# Editing a minibinder against Jeotgalibaca acylphosphatase

The target is acylphosphatase from Jeotgalibaca.

Target sequence: MENVKIVVQGKVQGVGFRYHTKTLADQIGILGTVENQSDGSVLIHASSNKEDLQTFVSQLKNKKPSFAVIDDVTVTTENDLPNYNSFKIVYP

Starting minibinder sequence: MSLEELMKKVAKLVKIIEAGGEGAREAARETLKLLKEFMKEKFGVEEIDEKPFEDAIKDPSSKEKVFRLKLERDEVIDKAFELEAAQQ

Folding the sequences together gives this model.
Amino acid sequence: MENVKIVVQGKVQGVGFRYHTKTLADQIGILGTVENQSDGSVLIHASSNKEDLQTFVSQLKNKKPSFAVIDDVTVTTENDLPNYNSFKIVYP
Amino acid sequence: MSLEELMKKVAKLVKIIEAGGEGAREAARETLKLLKEFMKEKFGVEEIDEKPFEDAIKDPSSKEKVFRLKLERDEVIDKAFELEAAQQ
Repeated sequence: MENVKIVVQGKVQGVGFRYHTKTLADQIGILGTVENQSDGSVLIHASSNKEDLQTFVSQLKNKKPSFAVIDDVTVTTENDLPNYNSFKIVYP
Repeated sequence: MSLEELMKKVAKLVKIIEAGGEGAREAARETLKLLKEFMKEKFGVEEIDEKPFEDAIKDPSSKEKVFRLKLERDEVIDKAFELEAAQQ
């Protein structure tokens, strides 16, 4: 099991990107969260095996909603994520 | 109106809200109106959470309240995607 933090920058808020992210995560079997950040980016915390995480990141880029524009995707290994039981959209 | 058309109109209004000028309050009111009408007409959803919009209307210069409005707009759009898929 690997834990990653993914930050997605671009036109990714107000375009259904969080729901799209949850749908992909549920289909692949990714556990974690997705939330909008105040700077306009989307923050994803994701836990799964390495192969499924690679698939998840690839599909985020290649299966985005039609109005979303992804300018950058940054993936960082994390060591201190909670033990997630599902993939959830975070609401402040 | 389609979900794509809704998203285009709302994105334009939110830019006006973010600019914070004289039109920001009315843009926030129109955003709420469009989201409510769309959800009712397309899916029969009678109520959405209006508080983030009302708070931004009362204080449109507040970056925090504008941010909360944007989050609720996303909640409505996420729900619209879910409901649209369920109608297939």

Every structure and every effect on binding described here comes from computation, not from experiment.

## 1. F67E and F81L

What happens when two phenylalanines in the binder's helix 4 are replaced, through F67E and F81L?

Predicted affinity is much lower than for the starting design, which remains the current lead. Originally, binder F67 rests against target S38, and binder F81 against target G16 and Y19. The candidate cannot be placed reliably on the target, and this result alone does not say which edit is responsible.

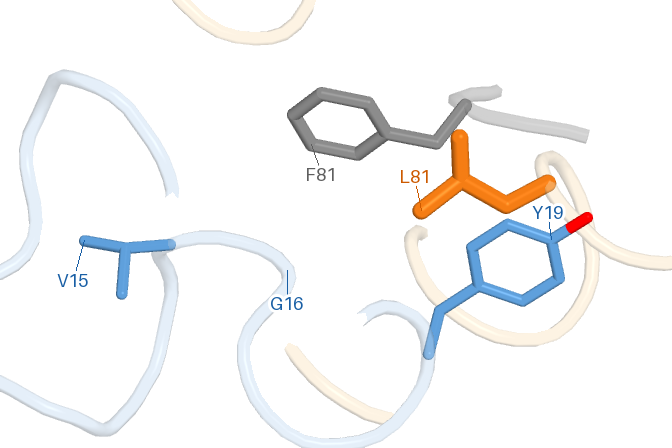
F81L beside target V15, G16 and Y19, with the old side chain in gray, the new one in orange and target residues in blue. Each close-up shows one of several predicted models, with close polar atoms joined by dashes; a bond that most other predictions lack is treated as absent in the text.

## 2. F81L

How does F81L fare by itself?

The predicted effect is strongly positive, and this candidate becomes the current lead. Leucine keeps the contacts with target G16 and Y19, while binder F67 gains one with target P92. A smaller hydrophobic side chain may let helix 4 settle more comfortably. The comparison also implicates F67E in candidate 1, where a charge replaces a ring that otherwise lies against the target.

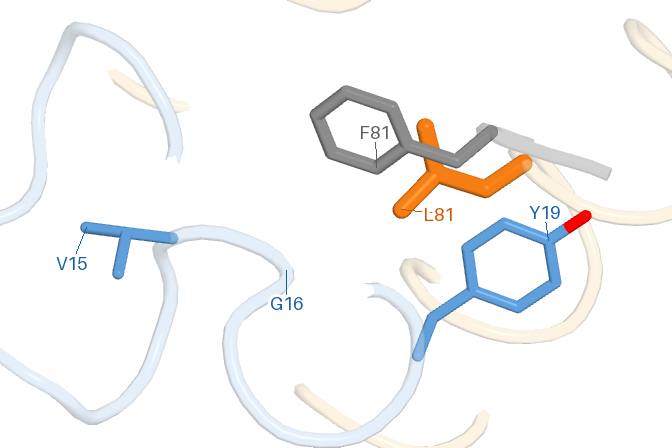
F81L with target V15, G16 and Y19.

## 3. E75R

What does reversing a charge in helix 4 with E75R do?

It leaves predicted affinity far lower, so the edit is dropped. Binder E75 forms a salt bridge with target R18 and a hydrogen bond with target Y91; arginine only leans on Y91. Binder D74 picks up a bridge to R18 but loses its hydrogen bond to the target's G14 backbone. Removing an acid near R18 appears to upset the surrounding polar network.

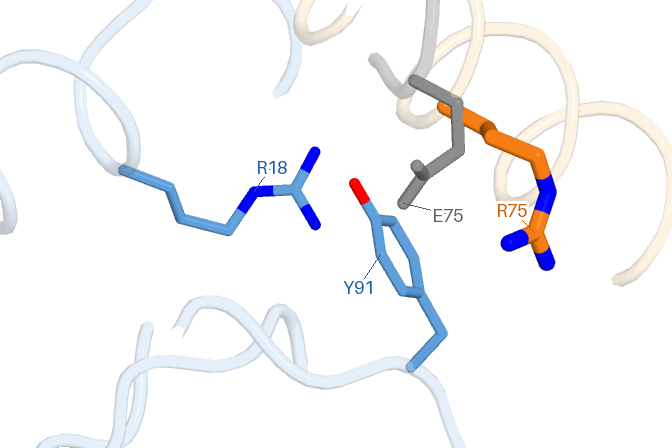
E75R with target R18 and Y91.

## 4. D74E and D78G

How does the current lead respond to D74E and D78G, a turn apart in helix 4?

The predicted effect is strongly negative, with no dependable binding arrangement. In the current lead, binder D74 hydrogen-bonds to target N36 and the G14 backbone, and binder D78 pairs with target R18. Glutamate may overreach, while glycine removes a charge and tends to weaken helices. Either could explain the loss.

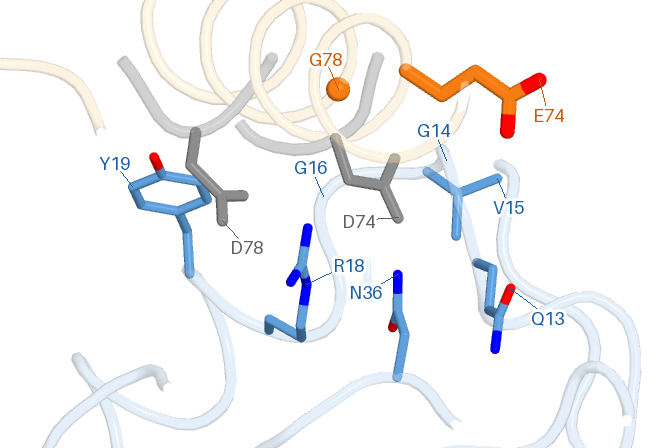
D74E and D78G among target Q13, G14, R18 and N36.

## 5. E4A and I77S

What follows from E4A in helix 1 together with I77S in helix 4?

Predicted affinity is much lower, and the candidate's position on the target is uncertain. Binder E4 only grazes target S66, whereas binder I77 lies against target G14. Glycine leaves its backbone exposed, and a small, polar serine may cover it poorly, though the two edits cannot be separated here.

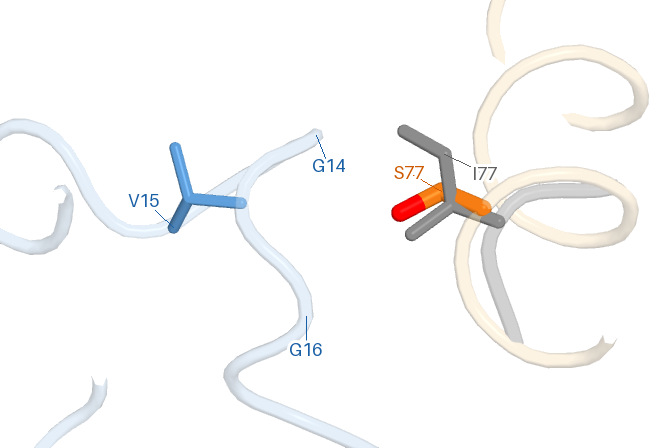
I77S beside target G14, V15 and G16.

## 6. L71M

What is the effect of exchanging one hydrophobic residue for another in helix 4 with L71M?

The predicted effect is large and negative. Methionine touches target N36 and P92 just as leucine does, but binder E75 loses its salt bridge to target R18. The longer side chain may disturb that neighboring pair while offering no charge in return.

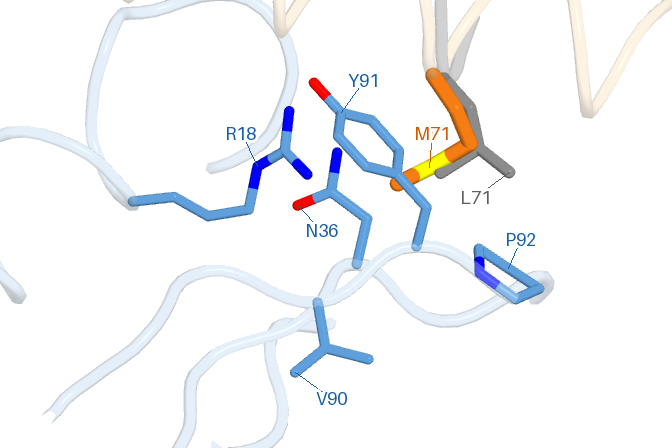
L71M with target R18, N36 and P92.

## 7. K8F and L81R

How do K8F in helix 1 and L81R in helix 4 work together?

They give a far lower predicted affinity and no trustworthy model of the complex. Binder K8 normally meets the target's F67, and binder L81 covers target G16 and Y19. Arginine would bring a long, charged chain to a spot that seems to suit compact hydrophobic packing, but K8F may also contribute.

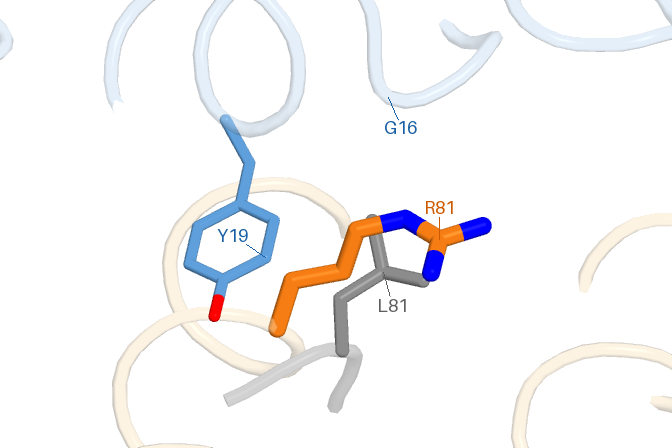
L81R beside target G16 and Y19.

## 8. A85F

What comes of adding a ring near the end of helix 4 with A85F?

Predicted affinity ends up much lower. Alanine and phenylalanine alike make only glancing contact with target Y19, so the added bulk buys no evident packing. The contacts do not explain so large a loss.

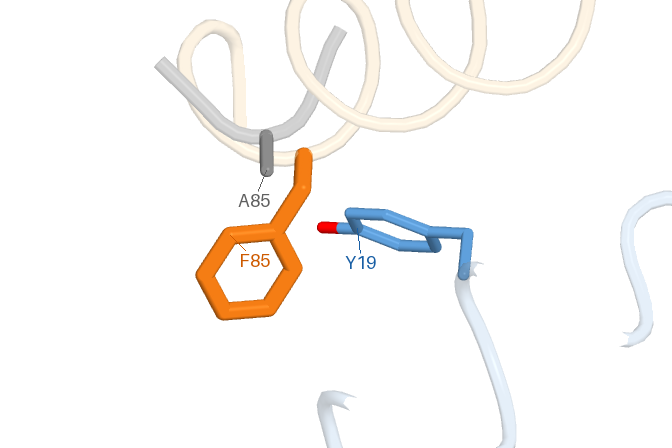
A85F near target Y19.

## 9. E75F and E82S

What happens when E75F and E82S replace two glutamates in helix 4?

The predicted effect is sharply negative, and the binding geometry is left unresolved. Phenylalanine cannot reproduce binder E75's salt bridge with target R18 or its hydrogen bond with target Y91. Binder E82 merely brushes target Y19, making E75F the likelier cause, although it is not isolated.

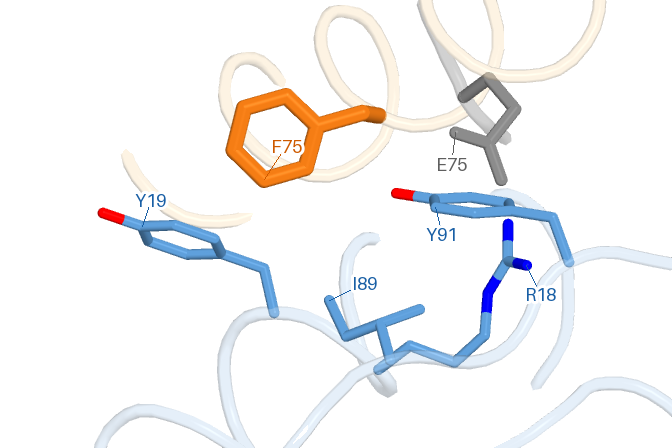
E75F with target R18, Y19, I89 and Y91.

## 10. D78V

How does the single helix 4 edit D78V turn out?

Predicted affinity falls far lower, with no convincing placement on the target. Valine cannot supply the salt bridge that binder D78 makes with target R18, and it is less at home in a polar setting. The result suggests that this ion pair helps anchor the binder.

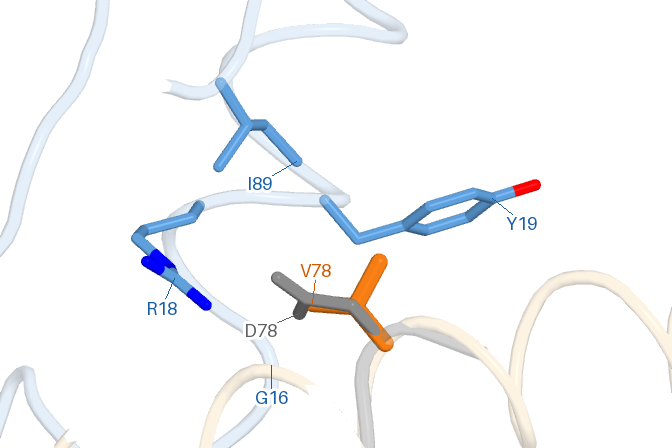
D78V, overlaid on the earlier design's pose, with target G16, R18, Y19 and I89.

## 11. I77V

What does trimming one carbon from helix 4 with I77V do?

Its predicted effect is strongly negative, and the docking becomes unreliable. Binder I77 sits against target G14, which has no side chain to reach back across the gap. Valine may simply be too short, a reading that also fits the serine in candidate 5.

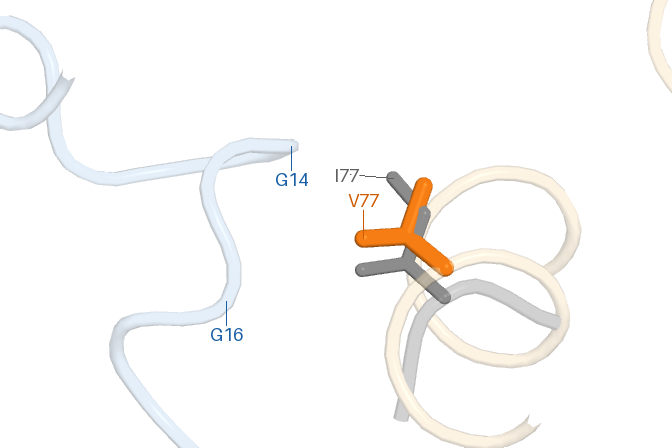
I77V beside target G14 and G16.

## 12. K70L and E75W

How does helix 4 fare with the hydrophobic edits K70L and E75W?

Predicted affinity is much lower. Binder K70 skims target Q13, while leucine finds no lasting contact. Tryptophan at 75 lies against target Y91 but gives up the hydrogen bond to it and the salt bridge to target R18. Binder D78 now hydrogen-bonds to Y91, but binder K15 comes close to the like-charged target K11. Losing the acid plausibly matters, though both edits may contribute.

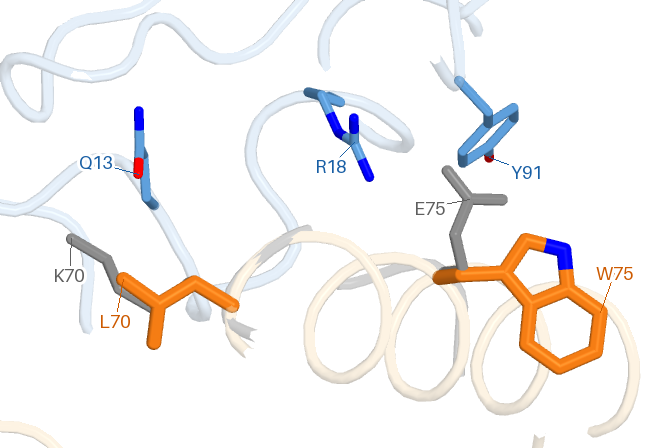
E75W and K70L with target Q13, R18 and Y91.

## 13. E4N and D78E

What results from pairing E4N in helix 1 with D78E in helix 4?

The predicted effect is heavily negative, and no well-defined complex emerges. Binder E4 has only a marginal contact with target S66, while binder D78 bridges to target R18. Glutamate keeps the charge but extends it farther, so the bridge may need aspartate's length. E4N prevents a firm conclusion.

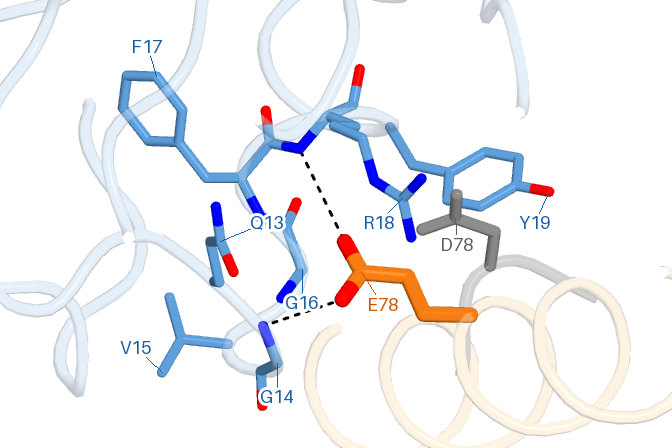
D78E with target G16, R18 and Y19.

## 14. L81V and E82Q

What do the adjacent helix 4 edits L81V and E82Q do?

Together they make predicted affinity far lower. Valine retains target Y19 but no longer reaches target G16, while glutamine at 82 settles closer to Y19. Binder I77 gains contact with target V15, yet binder F67 loses target Q37 and P92, and binder L71 loses target N36. Valine may be too small to keep the helix seated, though E82Q could share responsibility.

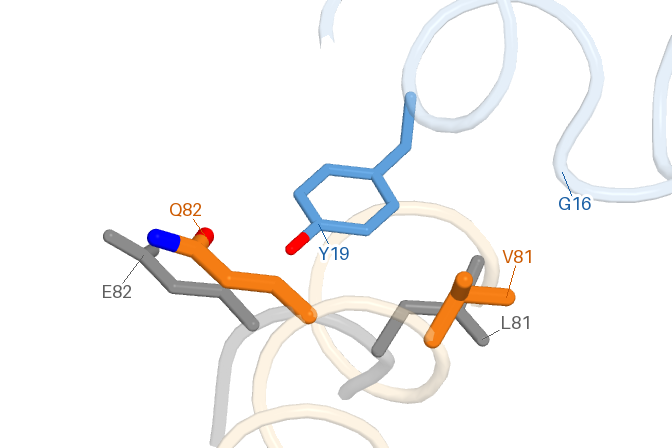
L81V and E82Q beside target G16 and Y19.

## 15. M7E

What is the outcome of placing an acid in helix 1 with M7E?

The predicted effect is very negative, and the model cannot settle on a bound orientation. Binder M7 nestles against target V15. A carboxylate would probably pay to shed its water there and gain little from the nonpolar neighbor.

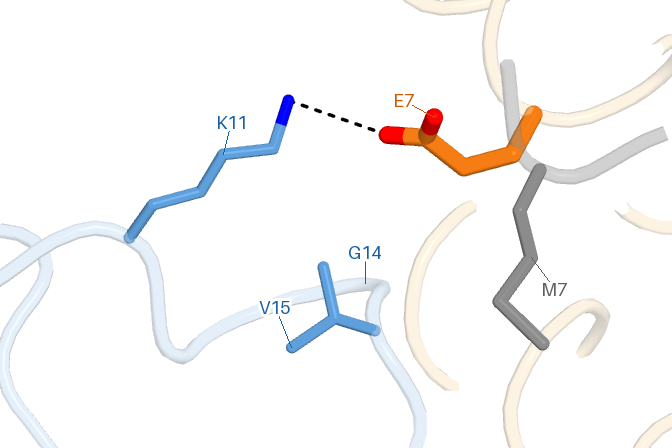
M7E near target K11, G14 and V15.

## 16. L71D and E75R

How does the combination of L71D and E75R in helix 4 fare?

Predicted affinity is higher, and both edits join F81L in the current lead. Binder L71 simply rests on target N36 and P92; aspartate keeps the P92 contact, hydrogen-bonds to N36 and forms a salt bridge with target R18. Binder R75 gives up glutamate's polar bonds but stays against target Y91. Binder R68 also reaches P92, and binder D78 reaches target I89.

This candidate differs from candidate 3 only by L71D, so that edit rescues the R75 design, probably by supplying R18 with an acid from one turn away. Whether R75 itself helps is untested.

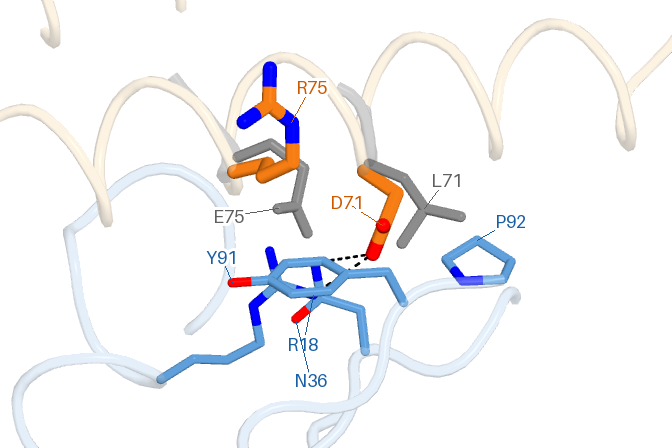
L71D and E75R with target R18, N36, Y91 and P92.

## 17. E4Y and D78F

What happens when E4Y and D78F add aromatic rings to helices 1 and 4?

Predicted affinity is much lower, and the candidate's placement is in doubt. In the current lead, binder E4 touches the target's F67, while binder D78 bridges to target R18 and contacts target Y19 and I89. Phenylalanine removes the charge and may crowd the site, consistent with earlier edits at 78, though E4Y's share is unknown.

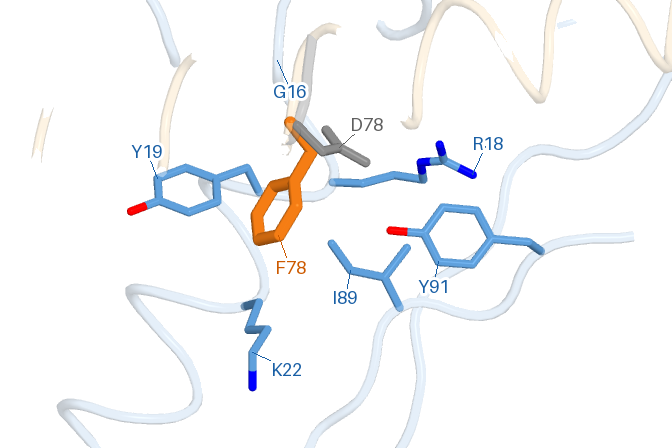
D78F, overlaid on the earlier design's pose, with target R18, Y19 and I89.

## 18. D71Q

How does an amide compare with the acid in helix 4, through D71Q?

The predicted effect is strongly negative. Glutamine still touches target P92 but loses the salt bridge to target R18 and the hydrogen bond to target N36. Binder F67 and R68 also slip away from P92. Polarity alone seems insufficient: with arginine at 75, position 71 appears to need a short, negatively charged side chain.

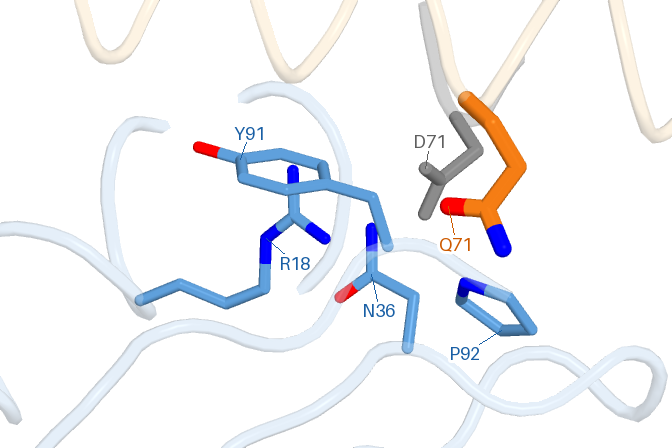
D71Q with target R18, N36, Y91 and P92.

## 19. M7W and D74Q

What follows from M7W in helix 1 combined with D74Q in helix 4?

Predicted affinity is far lower, with no credible bound structure. Binder M7 fits against the target's V15 and F67, where tryptophan may be too bulky. Binder D74 hydrogen-bonds to target N36 and the G14 backbone, a geometry that the longer, neutral glutamine may miss. Either edit could be responsible.

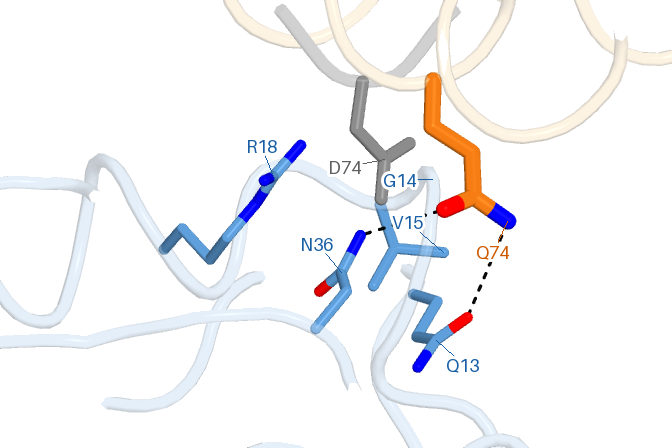
D74Q with target Q13, G14, R18 and N36.

## What this target wants from a binder

The best design is candidate 16, carrying L71D, E75R and F81L. Its predicted affinity is much higher than that of the starting design, and its interface is modelled with confidence.

Final sequence: MSLEELMKKVAKLVKIIEAGGEGAREAARETLKLLKEFMKEKFGVEEIDEKPFEDAIKDPSSKEKVFRLKDERDRVIDKALELEAAQQ

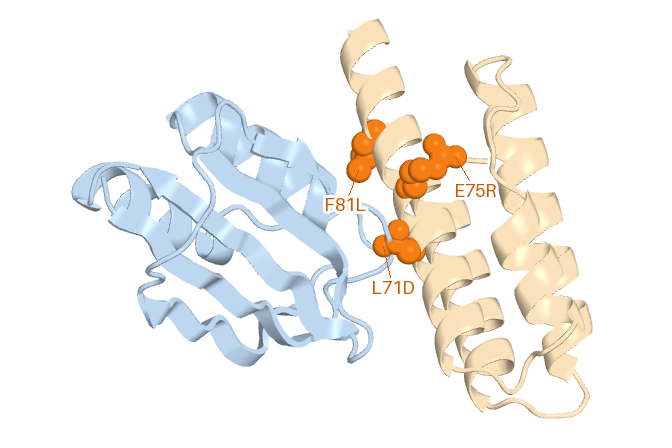
The final complex, with the target in pale blue, the binder in pale orange and side chains that differ from the start as orange spheres.

The predictions favor short acids along one face of helix 4. Binder D71 and D78 pair with target R18, while binder D74 hydrogen-bonds to target N36 and the G14 backbone. Arginine at binder position 75 lies against target Y91, but is favored only in company with D71; with leucine at 71, glutamate is preferred.

Around this polar center, the predictions favor hydrophobic side chains of well-matched size. Binder I77 covers target G14, and binder L81 suits target G16 and Y19 better than phenylalanine does. The binder's F67 spans target N36, Q37, S38 and P92. From helix 1, binder M7 meets the target's V15 and F67, with binder E4 and K8 also touching that ring.

The predictions argue against removing an acid from R18 without replacing it, putting an acid at binder position 7 or 67, shortening binder I77, or adding a ring at binder position 85. Longer side chains at 74 and 78 and valine at 81 also look unfavorable, though that evidence comes only from paired edits.